Biochemist: The target is the 2Fe-2S ferredoxin from Ethanoligenens harbinense: MGMDLKHHVFVCTSCRQNGTQKGKCFANGANDVVMKFQEVIDDEDIRDDVMVTNCGCFGLCDNGVVVAVYPDGVFYKHVTVDDVEEIVTSHFEEGNVVERLVL

The starting minibinder is: SLYRLMREIFAEFLTARDARAALRRAVRRAAGNPDLLMLASIAEHMFPVSRLDPNDPDDRRMFANTFLNAAREYDRRQ

Predicted structure:
Amino acid sequence: MGMDLKHHVFVCTSCRQNGTQKGKCFANGANDVVMKFQEVIDDEDIRDDVMVTNCGCFGLCDNGVVVAVYPDGVFYKHVTVDDVEEIVTSHFEEGNVVERLVL
Amino acid sequence: SLYRLMREIFAEFLTARDARAALRRAVRRAAGNPDLLMLASIAEHMFPVSRLDPNDPDDRRMFANTFLNAAREYDRRQ
């Protein structure tokens, strides 16, 4: 009964300009991070363990692309496409949080 | 569907005066459905960690939509 996810990944794809601007946010680069997560998760064949959800603004826009991982409760900052493979292999597969990115 | 159930338990969150209290009630309503409970529990933890404005209806809708999107993905995996 129910999904047995090990990690639910939330990627902030909307942000307020300058951290305080309200209204429609355009999150350049965040969509590329989402796509890269999905690509690497597929390549590593861990789709049954990990799900990625586009997330609205966390209000943390000064921290670059913010990624939250549950149930772990880890928030990553300044995530780029180049960081995604390390997060998947180190954190999701090996259980080692990528400490340099932790918010 | 998980999407429809999530819409039902988050309906109060969109308009309640106290957003945190509404999320706590959503968690209680999710009891008996493990996936719904998982998503509602994440929402209850994530909302106060975020810097969203609880008095801004656009912020509440954006936050709720995150969990509606998650529920749709779960439905797709069935």

Structural biologist: All structures and binding effects here are computed, and would need confirming by experiment.

Biochemist: The first round changes binder His45 to Ile and Asp59 to Glu. His45 hydrogen-bonds to target Tyr70, and Asp59 forms a salt bridge with target Arg16. Do these edits reduce affinity?

Structural biologist: Yes, predicted affinity falls sharply. Glu59 keeps the bridge, but Ile45 meets Tyr70 without a hydrogen bond, and binder Val49 and Ser50 lose their contacts. The missing bond may be responsible, though paired edits obscure the cause.

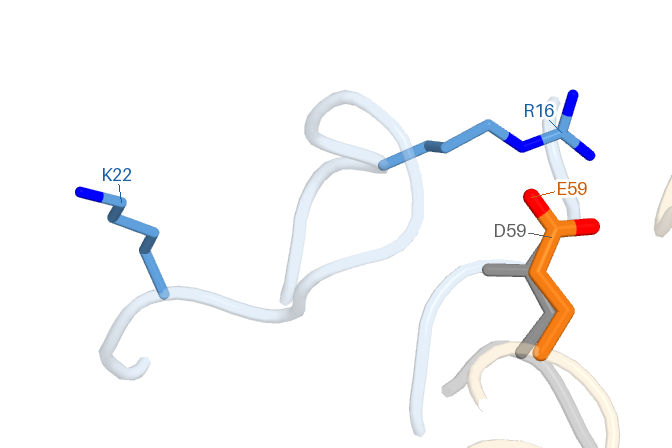
Asp59 to Glu near target Arg16 and Lys22, with the old side chain gray, the new orange and target residues blue. Dashes in these pictures mark polar contacts in a single prediction; only those that persist from model to model count as bonds in the text.

Biochemist: Binder Met46 lies against target Phe10, Phe58 and Tyr70, while binder Arg51 pairs backbones with Phe58. Do Met46 to Tyr and Arg51 to Ala give better affinity than the template, our best design so far?

Structural biologist: No, far poorer predicted affinity, with no reliable placement on the target. Tyrosine may be too bulky and rigid for the aromatic cluster that flexible methionine fits.

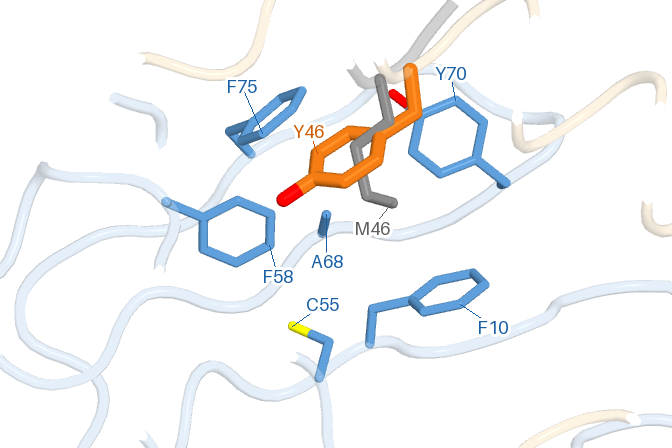
Met46 to Tyr among target Phe10, Phe58 and Tyr70.

Biochemist: Suppose we change Glu12 to Asp and Asn33 to Ser, where neither residue steadily touches the target. Would the binder become poorer?

Structural biologist: No, it is predicted to be about as good, so the template stays. Both replacements remain off the interface, which probably explains it.

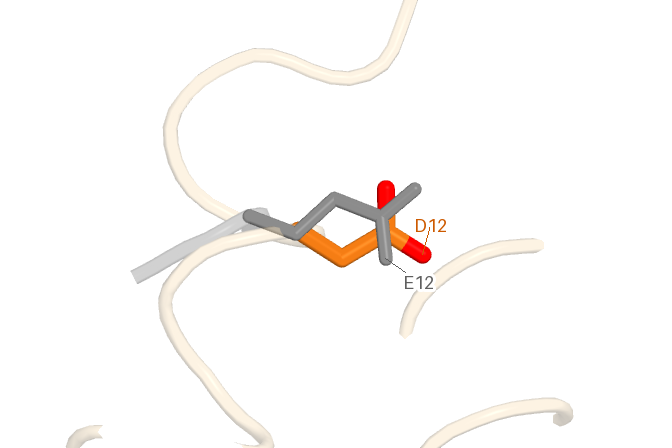
Glu12 to Asp, with no target residue close enough to draw.

Biochemist: Next come Arg51 to Lys and Arg77 to Ala. Arg51 also touches target Gly59 and Leu60; Arg77 touches target Met51 and bonds to the target's Arg47 backbone. Does association weaken or strengthen?

Structural biologist: It weakens greatly in the prediction, and no convincing complex emerges. Alanine cannot reach as arginine does, but both variants lacking Arg51 fare badly, so either edit could matter.

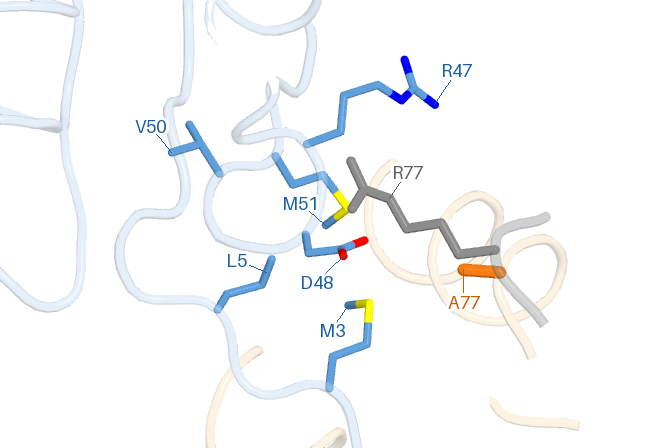
Arg77 to Ala, overlaid on the template's pose near target Arg47 and Met51.

Biochemist: Binder Leu2 has no steady partner, and Glu73 rests against target Met51. Before I order Leu2 to Asn with Glu73 to Gln, do they hurt binding?

Structural biologist: No, they are predicted to help, and both join the template. Asn2 stays off the interface. Gln73 keeps Met51 and hydrogen-bonds to target Thr53 and the Val52 backbone, while binder Tyr74 gains target Leu5 and His8. An amide can donate hydrogen bonds where a carboxylate cannot, which probably suits this strand.

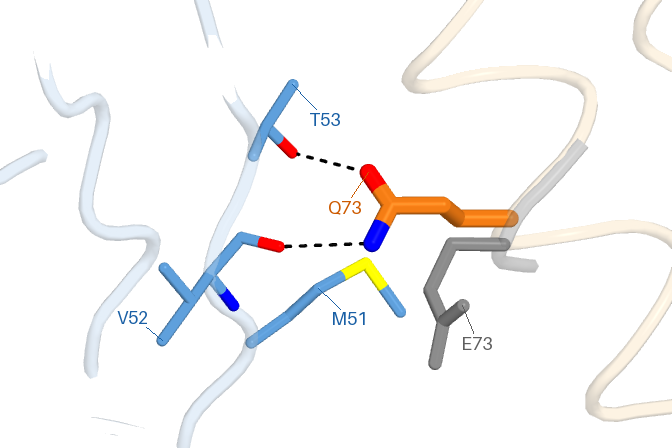
Glu73 to Gln beside target Met51, Val52 and Thr53.

Biochemist: Would Met62 to Leu with Ala70 to Pro make the binder better? Met62 covers target Gly56 and Cys57, and Ala70 grazes target His8 and Thr53.

Structural biologist: Probably not; it looks much worse. Leu62 shifts to target Arg16. Pro70 presses against His8 and Thr53, but binder Gln73 loses its bond to target Val52. Proline lacks a backbone NH and may distort this helix.

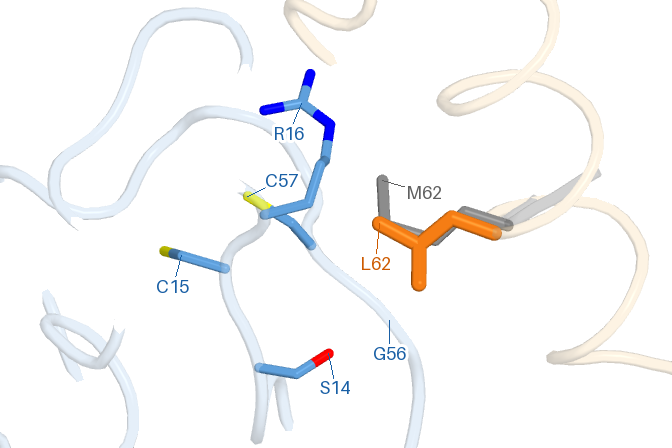
Met62 to Leu near target Arg16, Gly56 and Cys57.

Biochemist: Binder Val49 touches target Phe75; binder Thr66 touches target Phe10 and Cys55 and bonds to the Gly56 backbone. Do Val49 to Leu and Thr66 to Tyr reduce affinity?

Structural biologist: Yes, computed affinity drops. Leu49 keeps Phe75. Tyr66 adds a bond to the target's Cys57 backbone but leaves Phe10, and binder Met62 loses Gly56. A small residue may fit position 66 better.

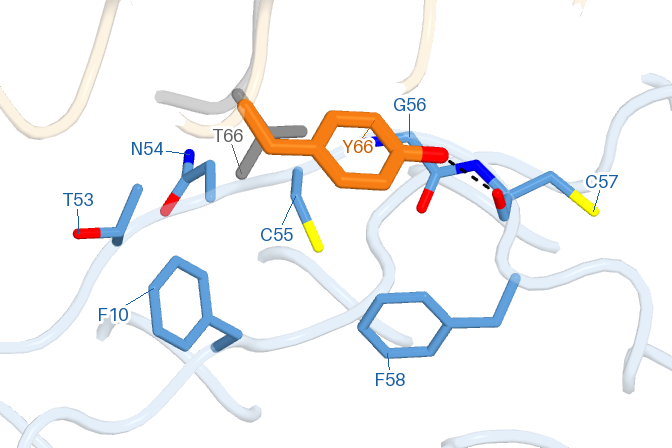
Thr66 to Tyr near target Phe10, Cys55, Gly56 and Cys57.

Biochemist: Do Asp35 to Leu and Gln73 to Lys improve on the template's affinity? Asp35 bonds to the backbone of target Met3, and Gln73 to target Val52 and Thr53.

Structural biologist: No, expected affinity is far poorer, and the binder's position becomes uncertain. Leucine's side chain cannot hydrogen-bond and lysine's only donates, so both polar attachments may suffer.

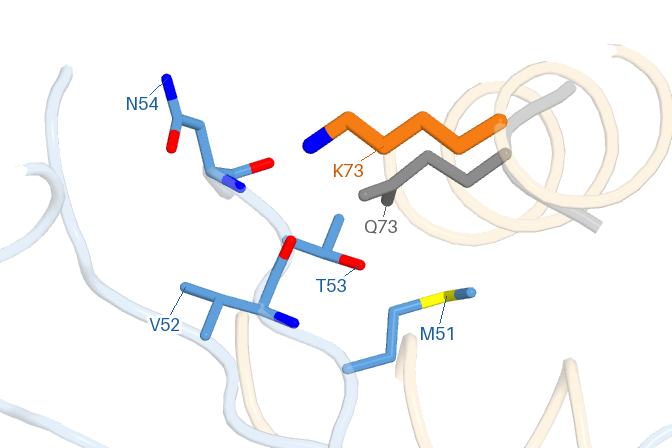
Gln73 to Lys, overlaid on the template's pose beside target Met51, Val52 and Thr53.

Biochemist: Binder Ile42 sits on target Phe10 and Tyr70, and binder Arg77 reaches target Met3, Arg47 and Met51. With Ile42 to His and Arg77 to Trp, would we have a poorer binder?

Structural biologist: Yes, a much poorer one by prediction, with no dependable contacts to inspect. Histidine may be too polar for that aromatic patch, and tryptophan may forfeit arginine's hydrogen bond.

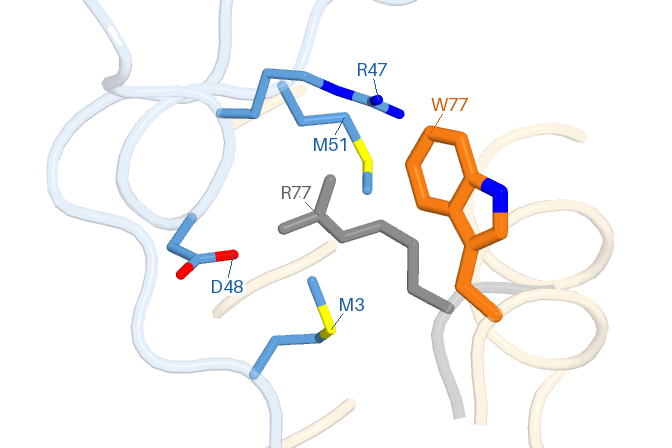
Arg77 to Trp, overlaid on the template's pose near target Met3, Arg47 and Met51.

Biochemist: Does Glu44 to Arg with Val49 to Gln weaken or strengthen association? Glu44 has no lasting contact, and Val49 touches target Phe75.

Structural biologist: It strengthens the modelled association, and both edits enter the template. Arg44 finds no steady partner and Gln49 still touches Phe75, so the contacts don't explain the gain.

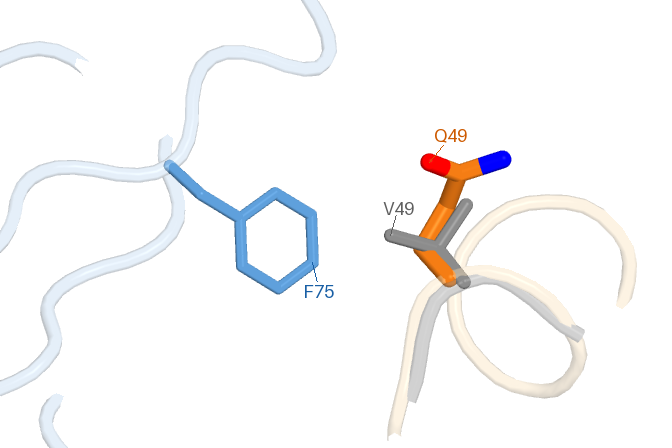
Val49 to Gln beside target Phe75.

Biochemist: Binder His45 bonds to target Tyr70, and binder Leu52 leans on target Phe58. Before His45 to Phe and Leu52 to Glu go on the order sheet, do they hurt?

Structural biologist: Yes, predicted binding suffers badly. Phe45 touches Tyr70 without bonding, and Glu52 leaves Phe58 for target Cys57. Losing that bond again, and putting charge beside an aromatic ring, are both plausible costs.

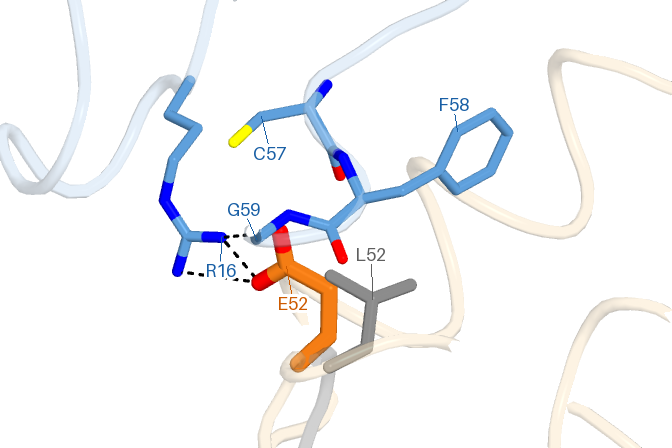
Leu52 to Glu near target Cys57 and Phe58.

Biochemist: Would Met62 to His and Gln73 to Trp improve the binder? Met62 currently touches target Arg16, Gly56 and Cys57; Gln73 bonds to target Val52 and Thr53.

Structural biologist: Probably not; it looks far worse. His62 retains only Arg16, and Trp73 only target Met51. The rings seem unable to replace methionine's fit against the loop or glutamine's hydrogen bonds.

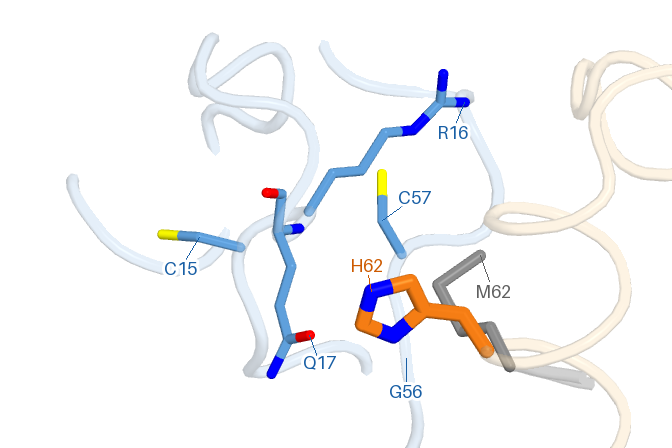
Met62 to His near target Arg16, Gly56 and Cys57.

Biochemist: Binder Asp35 bonds to the backbone of target Met3, a residue that binder Met38 only brushes. Do Asp35 to Asn and Met38 to Phe reduce affinity?

Structural biologist: No, they raise predicted affinity, and this becomes the template. Asn35 bonds to the target's Met1 backbone, while Phe38 settles against target His8 and Pro71. The ring probably fills underused space, though either edit could contribute.

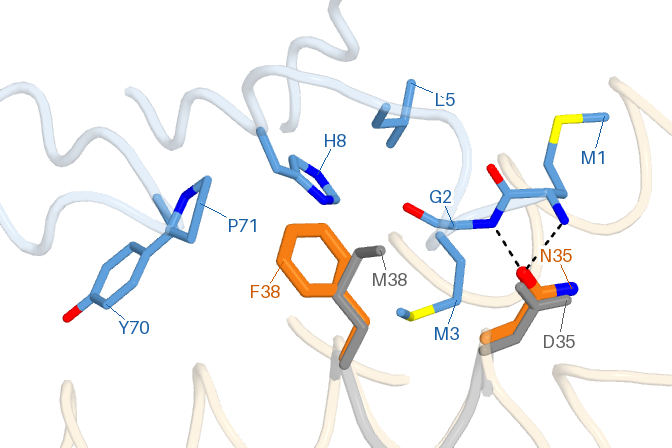
Met38 to Phe and Asp35 to Asn near target Met1, Met3, His8 and Pro71.

Biochemist: With Phe38 on target His8 and Pro71, and Gln49 on target Phe75, do Phe38 to Tyr and Gln49 to Val give the binder better affinity?

Structural biologist: No, much poorer computed affinity. Tyr38 keeps His8 but loses Pro71, and Val49 keeps Phe75. The added hydroxyl may displace the ring, but restoring valine also undoes part of an earlier favorable pair.

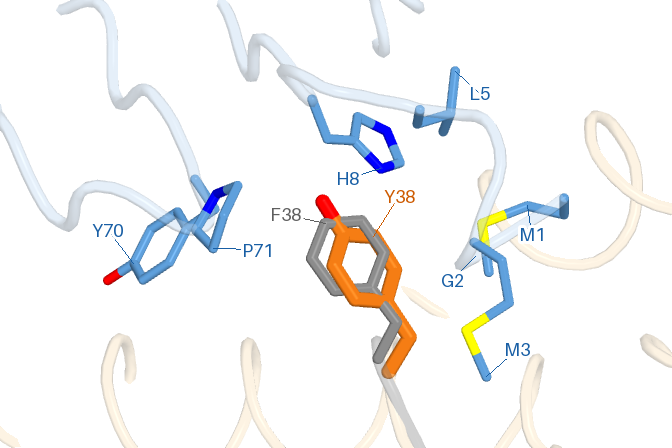
Phe38 to Tyr near target His8 and Pro71.

Biochemist: Suppose we revert Asn35 to Asp and Gln73 to Glu. Asn35 bonds to target Met1, and Gln73 to target Val52 and Thr53. Is the binder poorer?

Structural biologist: Yes, it is predicted to be poorer. Asp35 regains the target's Met3 backbone, but Glu73 keeps only target Met51. That supports the idea that the strand prefers an amide.

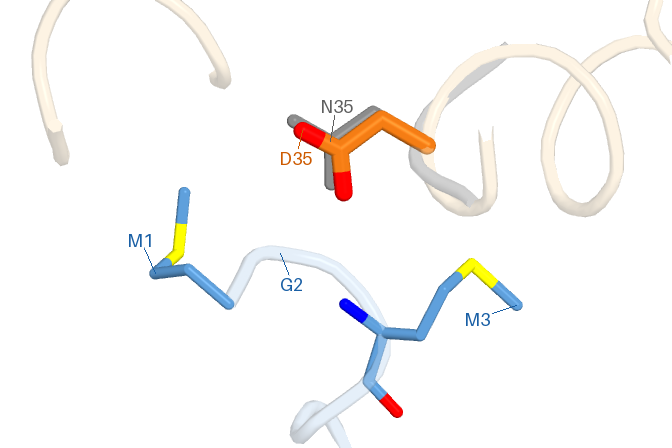
Asn35 to Asp beside target Met1, Gly2 and Met3.

Biochemist: This round changes Asn35 to Leu and Asp58 to Glu. Asn35 holds the target's Met1 backbone; Asp58 has no steady contact. Is association weaker or stronger?

Structural biologist: Weaker, as modelled. Leu35 merely skims target Met3, and Glu58 stays unengaged, so the lost hydrogen bond is the likelier cause.

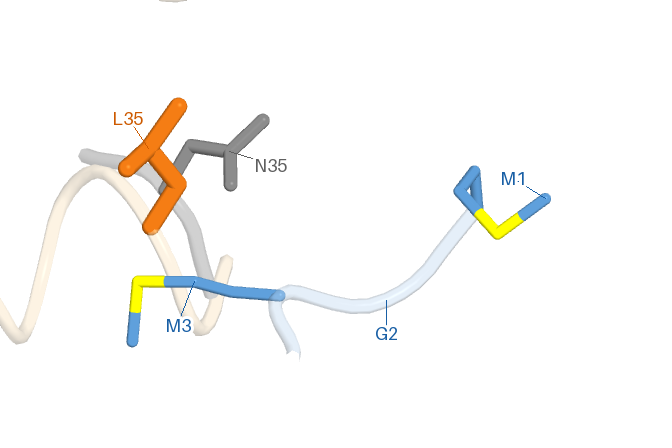
Asn35 to Leu beside target Met1, Gly2 and Met3.

Biochemist: Binder Met62 covers target Gly56 and Cys57; binder Tyr74 touches target Leu5 and Met51 and bonds to His8. Before I order Met62 to Leu with Tyr74 to Leu, does binding suffer?

Structural biologist: Yes, severely in the prediction. Leu62 keeps both contacts this time. Leu74 touches target Met3 and Met51 but loses Leu5 and His8, and binder Phe38 slips off target Pro71. Tyrosine's reach and hydroxyl probably matter.

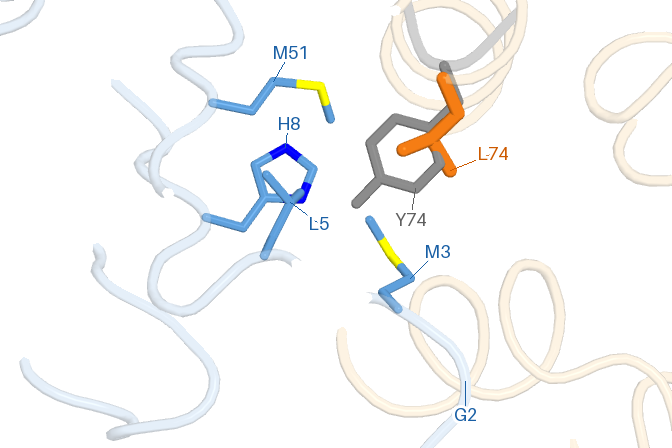
Tyr74 to Leu near target Met3, Leu5, His8 and Met51.

Biochemist: Which design is best overall?

Structural biologist: The template carrying Leu2 to Asn, Asp35 to Asn, Met38 to Phe, Glu44 to Arg, Val49 to Gln and Glu73 to Gln, predicted to bind far better than the start: SNYRLMREIFAEFLTARDARAALRRAVRRAAGNPNLLFLASIARHMFPQSRLDPNDPDDRRMFANTFLNAARQYDRRQ

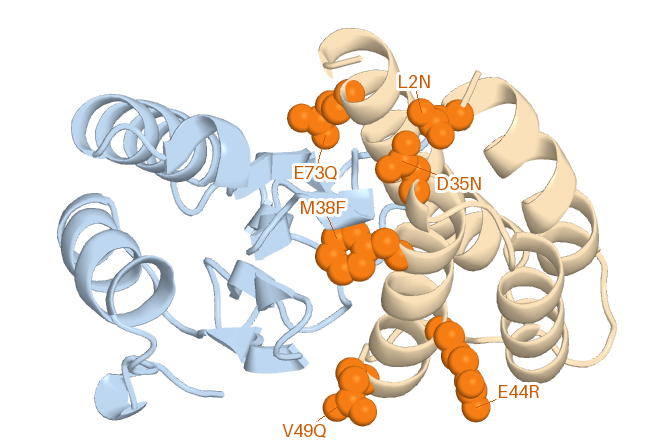
The final complex, with the target pale blue, the binder pale orange and changed side chains as orange spheres.

Biochemist: What does this target want from a binder?

Structural biologist: The predictions favor hydrophobic side chains over target Phe10, Phe58 and Tyr70, supplied by binder Ile42, Met46, Leu52 and Phe67. Along the target's Gly56 to Leu60 loop, they favor the binder's flexible Met62, small Thr66 and backbone-paired Arg51. Around target His8, they favor rings: binder Phe38 and Tyr74.

Hydrogen bonds complete the modelled interface: binder Asn35 to target Met1, His45 to target Tyr70, Gln73 to target Val52 and Thr53, and Arg77 to the target's Arg47 and Val50 backbones.

Because edits come in pairs, individual preferences remain inferences. Still, the predictions argue against removing those bonds, enlarging binder positions 46 or 66 to tyrosine, placing polar residues at 42 or 52, or putting proline in the helix at 70.